# Interface mutations in a nanobody designed against an Ilumatobacter methyltransferase

The starting design was a 124-residue nanobody (VHH), modelled with all three CDR loops against a putative methyltransferase from Ilumatobacter.

Target sequence: MPQGLRVAESPTGAGRGVFATQPFAAGDEIERCPMLIAEEGNEEELEAGAVGYVFGWGDGQTALALGYGSLYNHSYSPNATTLETKDELVITATRDIAVGEEIYINYMGTAQEGVWFEVLD

Starting binder sequence: QVQLVESGGGLVQAGGSLTLSCVASGRTSSRLIIGWFRQAPGKEREFVAAILLSYGITNYADSVKGRFTISRDDAKNTVYLQMNSLKPEETAVYYCAAGYPGPGITKDTRYRYWGQGTQVTVSS

Numbering is sequential along each chain and follows no antibody scheme. Binder CDR1 lay against target Gly52, Tyr53 and Met108, and CDR2 covered target His74, Tyr76, Tyr107 and Met108. CDR3 formed backbone hydrogen bonds with target Gly56, Gly60 and Tyr107, while its Arg110 and Arg112 made salt bridges with target Glu84 and Glu43, respectively.

Nothing was measured: structures were predicted, and each outcome reflects how the model rated a variant's interface. Every variant was built on and compared with the reference, the best design up to that point.

## L52V+G56M+R110S

This variant was a poorer predicted binder, and the starting design remained the reference. Binder Leu52 had rested on target Tyr107, binder Gly56 had grazed target Tyr76, and binder Arg110 had bonded to target Gly58 and Glu84. The variant could not be placed reliably, so its contacts are unknown, although serine cannot replace a salt bridge.

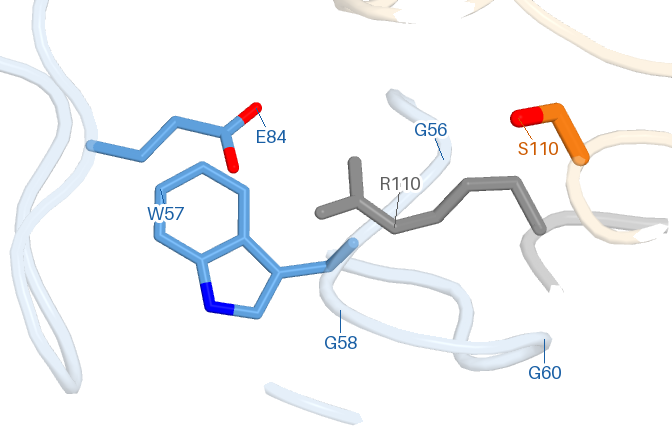
R110S with target Gly58, Gly60 and Glu84, showing the old side chain in gray, the new one in orange and target residues in blue. In every panel, a dashed line is a polar contact in that particular model; the description keeps to bonds found in a majority of the models.

## I57P+G99R

I57P+G99R ranked higher and became the reference. Binder Ile57 had lain against target His74, Tyr76 and Met108, whereas Pro57 made a backbone hydrogen bond to target Tyr76. The pose shifted, bringing binder Leu52 onto target His74 and binder Tyr55 onto target Tyr76. Binder position 99 had no stable contact before or after. Either mutation may have helped by reshaping its loop.

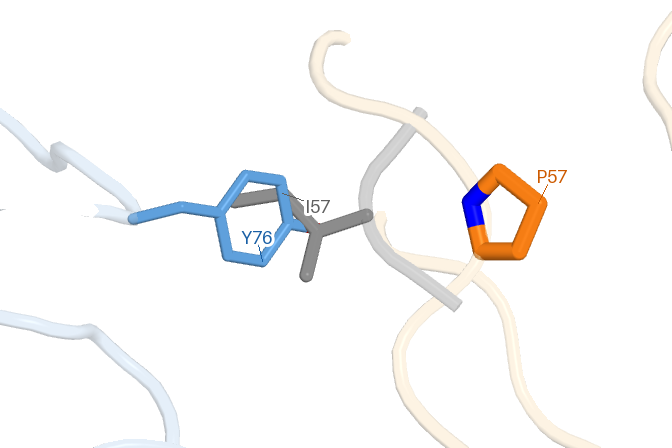
I57P beside target Tyr76, with the old binder superimposed on the new pose.

## R31N+Y55L

These mutations were predicted to be deleterious and were dropped. Binder Asn31 bonded to the backbone of target Gly52 and Val54 but gave up arginine's contacts with target Tyr53 and Ser70. Binder Leu55 still touched target His74 but lost Tyr76, suggesting that an aromatic ring spans that pair better.

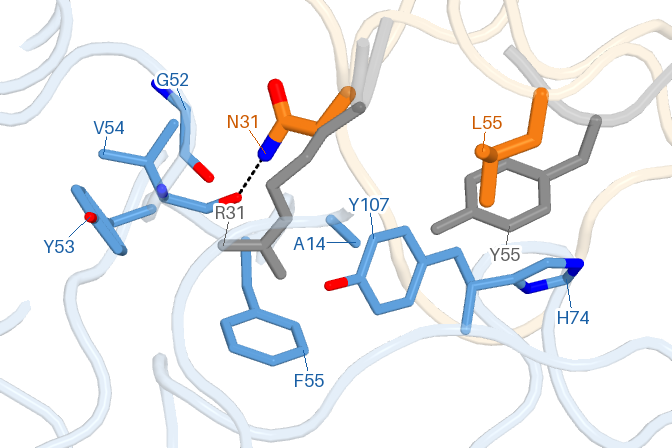
R31N+Y55L with target Gly52, Tyr53, Val54, His74 and Tyr107.

## Y100W+P103Q+D108P

The triple mutant was a better predicted binder and replaced the reference. Binder Trp100 kept tyrosine's place against target Glu47, Val54 and Phe55, reached Val51 and hydrogen-bonded to Glu47. Binder Pro103 had only leaned on target Glu84, whereas Gln103 hydrogen-bonded to target Thr82, Glu84 and Thr110. Binder position 108 remained without steady contact. The indole and amide probably suited these polar partners, but their contributions were not separated.

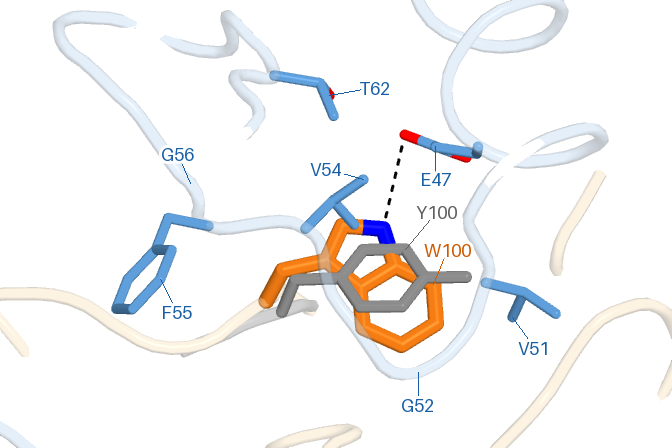
Y100W among target Glu47, Val51, Val54 and Phe55.

## Y55K+Q103F

Y55K+Q103F ranked far lower and was discarded. Binder Lys55 only brushed target His74 and Leu120, abandoning tyrosine's seat on target His74 and Tyr76. Binder Phe103 fitted against target Thr82, Leu83 and Glu84, but a phenyl ring cannot make glutamine's side-chain hydrogen bonds. Both losses plausibly contributed.

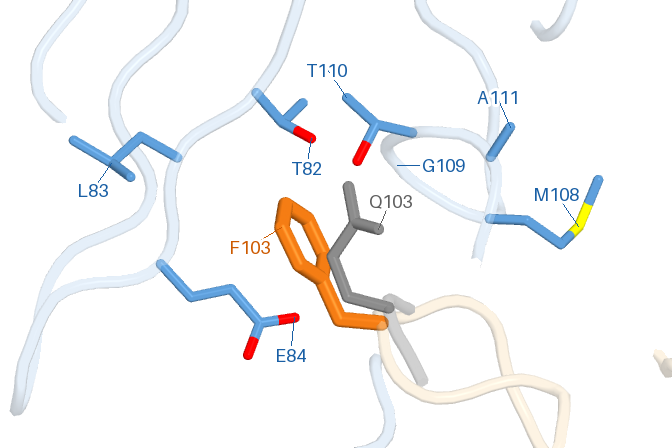
Q103F with target Thr82, Leu83, Glu84 and Thr110.

## S29M+I33L+R112Y

This combination was far inferior by the score, and the reference stood. Binder Arg112 had formed salt bridges with target Glu43 and Glu47, whereas Tyr112 merely lay against target Gly60. Binder Leu33 preserved the contact with target Met108, and binder Met29 lost serine's faint touch on target Val51 and Gly52. Removing a positive charge beside the target's acidic helix is the likeliest explanation.

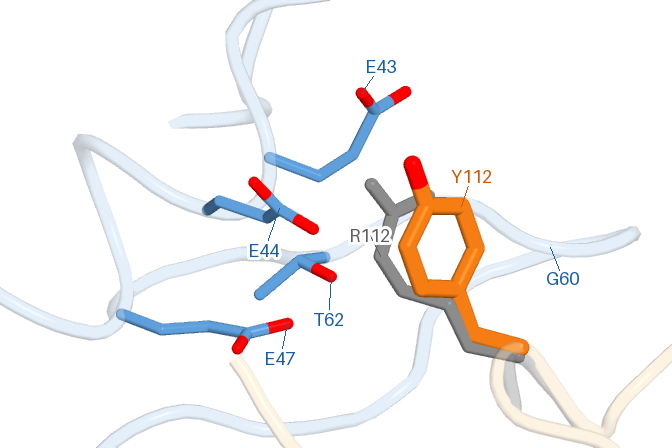
R112Y near target Glu43, Glu44, Glu47 and Gly60.

## Y55F+W100Y+Q103P

The variant ranked lower and was not kept. Binder Phe55 touched target His74 and Tyr76 as tyrosine had. The reversions, however, removed the hydrogen bond from binder position 100 to target Glu47, and those from binder position 103 to target Thr82, Glu84 and Thr110. The cost therefore probably arose in CDR3.

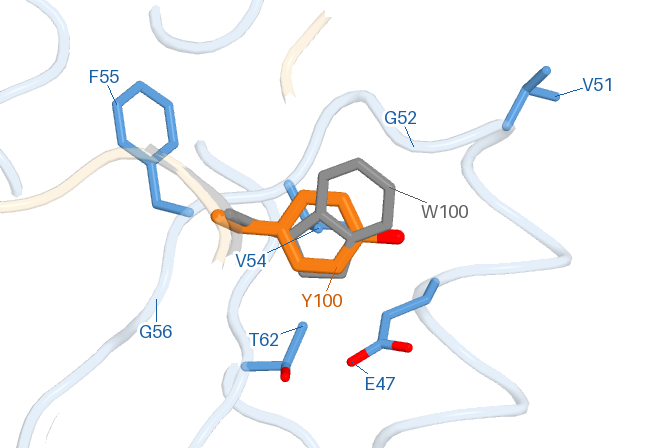
W100Y with target Glu47, Gly52, Val54 and Phe55.

## P57L+R110Q

P57L+R110Q gave a poorer predicted binder and was set aside. Binder Pro57 by now only skimmed target Tyr76, while Leu57 reached the hydrophobic target residues Met108 and Phe117. Binder Gln110 lost arginine's bonds to target Gly58 and Glu84 and found no lasting partner, which may have outweighed the added packing.

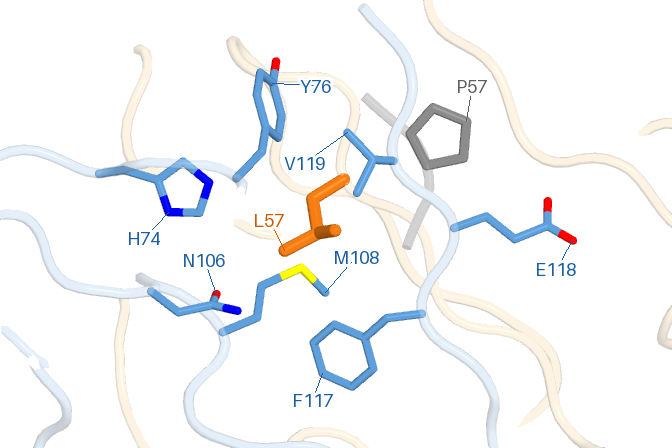
P57L with target Tyr76, Met108 and Phe117, the old binder overlaid on the new pose.

## L52Q+R110E

This pair was predicted to be deleterious, leaving the reference unchanged. Binder Gln52 retained leucine's contacts with target Tyr107 and Met108 but lost His74. Binder Glu110 bonded to the backbone of target Asp59, yet exchanged the salt bridge with target Glu84 for a like charge near that aspartate. Repulsion from this acidic surface probably contributed.

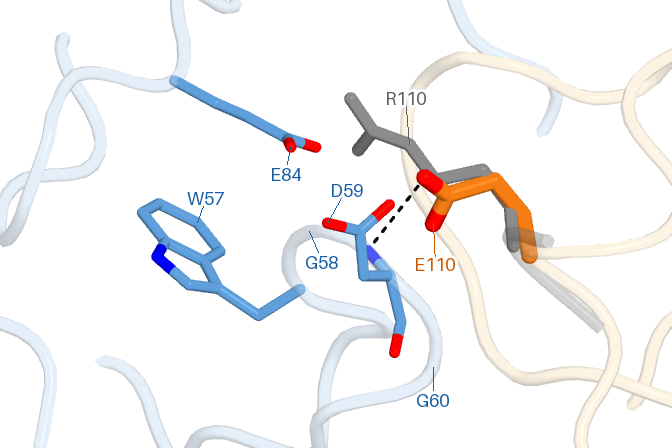
R110E beside target Gly58, Asp59 and Glu84.

## L52Y+Y55R

L52Y+Y55R was inferior by the score and was dropped. Binder Tyr52 touched the same target residues as leucine, but binder Arg55 left target His74 and Tyr76 for a marginal contact with Leu120. New backbone bonds from binder Tyr60 and Asp62 to target Trp116 and Gly114 apparently did not compensate for the lost aromatic contact.

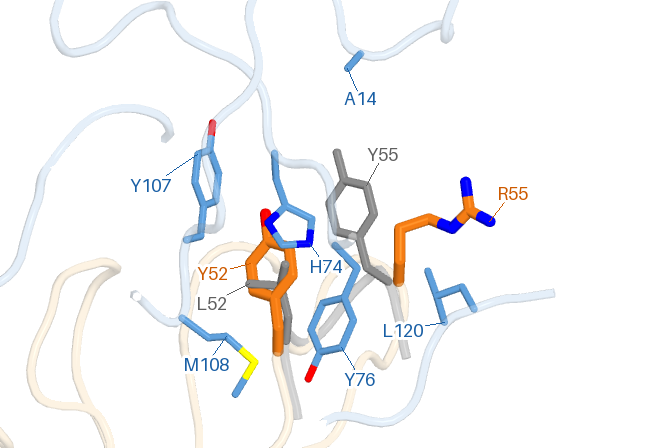
L52Y+Y55R with target His74, Tyr76, Tyr107, Met108 and Leu120.

## N59W+R110Y

This variant was a much poorer predicted binder and was rejected. Binder Asn59 had scarcely reached target Met108, whereas Trp59 spread across target His74, Tyr76, Met108 and Phe117. Binder Tyr110 lost arginine's hold on target Gly58 and Glu84. The pose also moved, separating binder Arg31 from target Gly52 and Tyr107. The added bulk, the missing charge or both could be responsible.

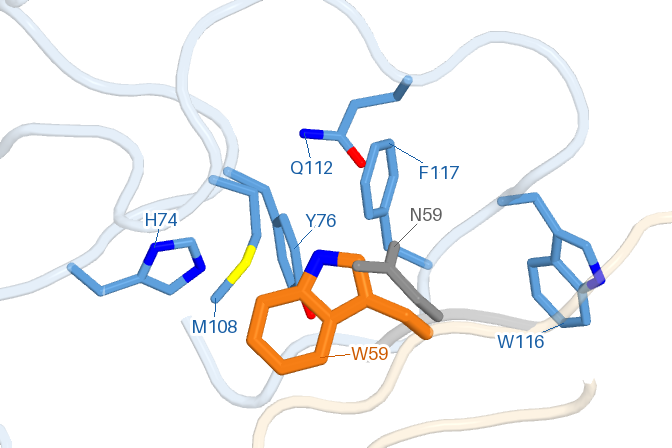
N59W with target His74, Tyr76, Met108 and Phe117, the old binder aligned to the new pose.

## R27Y+Y55F

R27Y+Y55F was predicted to be beneficial and was carried forward as the reference. Binder Phe55 kept tyrosine's contacts with target His74 and Tyr76, so the hydroxyl appeared dispensable. Binder Tyr27 lost arginine's contact with target Ala48, but neighbouring binder Thr28 and Ser29 gained hydrogen bonds to the backbone of target Gly52. A resettled CDR1 may explain the gain, although neither mutation was tested alone.

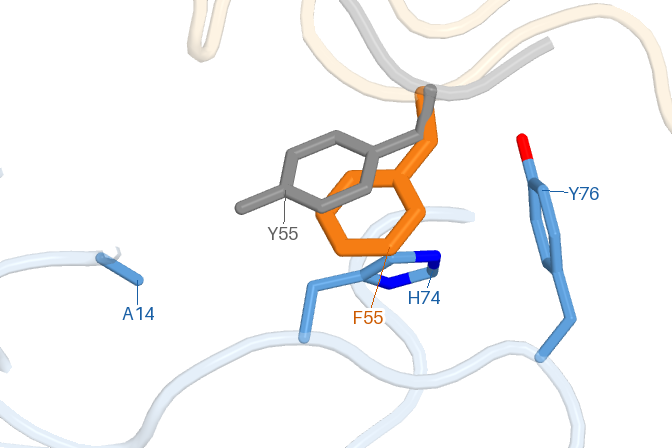
Y55F beside target Ala14, His74 and Tyr76.

## N59G+Y113V

The double mutant ranked lower and was not retained. Binder Tyr113 had hydrogen-bonded to target Glu44 and Glu47, whereas the short, nonpolar Val113 made no stable contact. Binder Gly59, like asparagine, touched the target only lightly, but nearby CDR2 residues lost contact with target Tyr76. Either loss could account for the result.

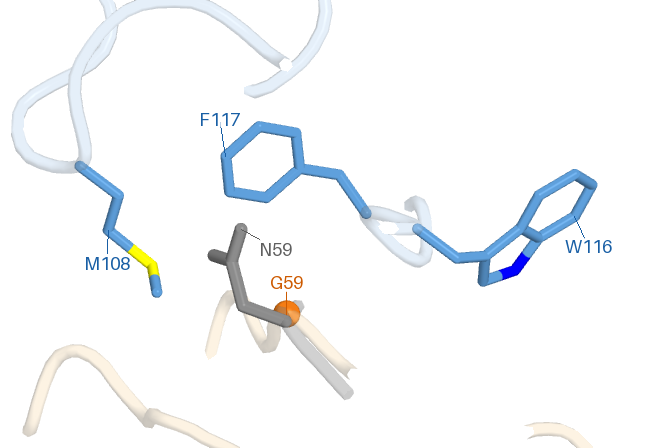
N59G near target Met108, Trp116 and Phe117.

## L52V+T58R+Y113L

These mutations were predicted to be strongly deleterious, and the reference was kept. In a shifted pose, the smaller binder Val52 no longer reached target His74. Binder Arg58 traded threonine's contacts with target Tyr76 and Met108 for a backbone bond to target Glu118. Binder Leu113 lost tyrosine's bonds to target Glu44 and Glu47. Disturbing both the aromatic patch and the acidic helix may explain the large drop.

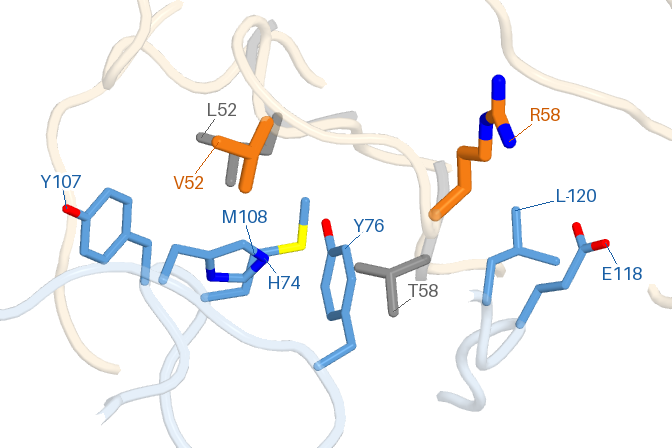
L52V+T58R with target His74, Tyr76, Met108 and Glu118.

## G102W+G104N

G102W+G104N ranked far below the reference and was discarded. Binder Gly102 and Gly104 had made backbone hydrogen bonds to target Tyr107 and Glu113, respectively, and both were lost. Binder Trp102 instead pressed against target Phe55, Thr82, Leu89, Ile105 and Tyr107, while binder Asn104 hardly engaged. The loop probably needed glycine's small size and flexibility to position its backbone.

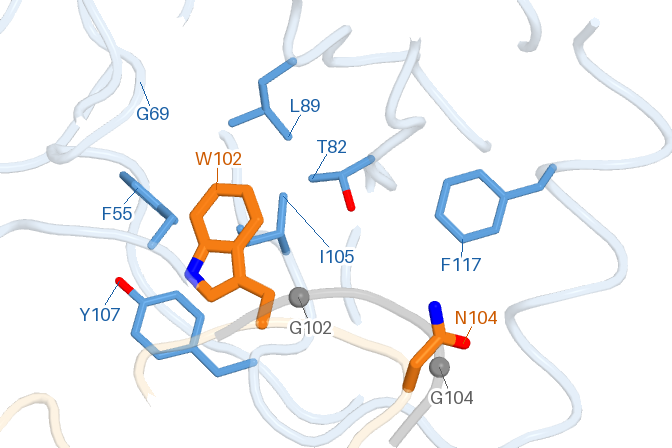
G102W+G104N among target Phe55, Thr82, Leu89, Tyr107 and Phe117.

## I33M+G102H

This variant was far inferior by the score and was dropped. Binder Met33 touched target Met108 as isoleucine had. Binder His102 met target Phe55, Trp57 and Leu89 and bonded to target Glu84, but lost glycine's backbone bond to target Tyr107. Binder Gln103 also parted from target Glu84, suggesting that the added side chain displaced the loop.

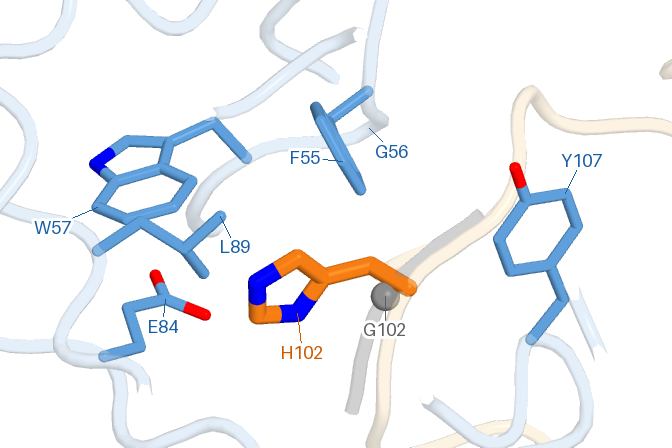
G102H with target Phe55, Trp57, Glu84, Leu89 and Tyr107.

## R31N+Q103P

R31N+Q103P produced a much poorer predicted binder and was not adopted. Binder Asn31 kept arginine's contacts with target Gly52 and Tyr107 but lost Tyr53 and Val54, and binder Thr28 and Ser29 released target Gly52. Binder Pro103, which has no hydrogen-bond donor, lost glutamine's bonds to target Thr82, Glu84 and Thr110. Losses in both loops probably added up.

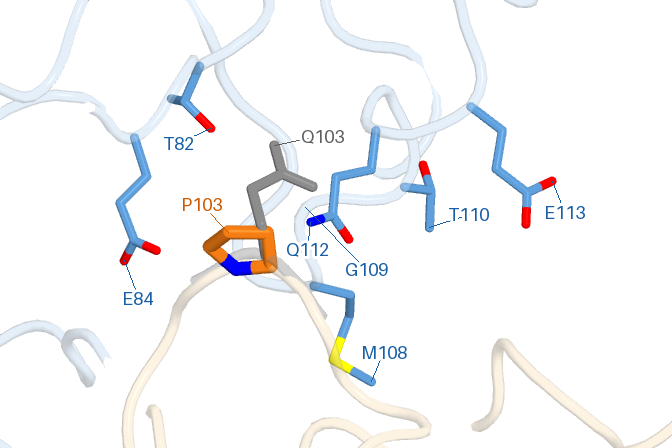
Q103P with target Thr82, Glu84, Gly109 and Thr110.

## The final design

The best design was the reference established by R27Y+Y55F. It carried R27Y+Y55F+I57P+G99R+Y100W+P103Q+D108P, ranked far higher than the start and had a confidently predicted interface.

Final binder sequence: QVQLVESGGGLVQAGGSLTLSCVASGYTSSRLIIGWFRQAPGKEREFVAAILLSFGPTNYADSVKGRFTISRDDAKNTVYLQMNSLKPEETAVYYCAARWPGQGITKPTRYRYWGQGTQVTVSS

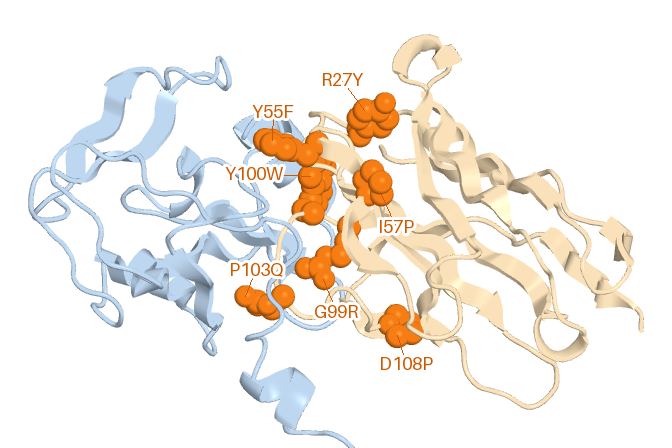
The final complex, with the target in pale blue, the binder in pale orange and side chains differing from the start as orange spheres.

## What the predictions favored

Because mutations always came in combination, preferences at single positions are inferences. In CDR3, the predictions favored binder Trp100 against target Glu47, Val54 and Phe55, and the amide of binder Gln103 beside target Thr82 and Thr110. Glycines at binder positions 102 and 104 appeared to let the backbone bond directly to the target. The acidic surfaces were best matched by positive charges and hydrogen-bond donors: binder Arg110 at target Glu84, and binder Arg112 and Tyr113 along the helix bearing target Glu43, Glu44 and Glu47.

Outside CDR3, the predictions favored an aromatic ring at binder position 55 over target His74 and Tyr76, hydrophobic binder Leu52 among target His74, Tyr107 and Met108, and the long binder Arg31 reaching the backbone of target Gly52 and Val54.

They disfavored bulk at binder position 102, nonpolar replacements at 103, aliphatic residues at 113, nonaromatic residues at 55, and loss of positive charge at 110 or 112. Extra hydrophobic contact did not rescue variants that gave up the central hydrogen bonds and salt bridges of CDR3.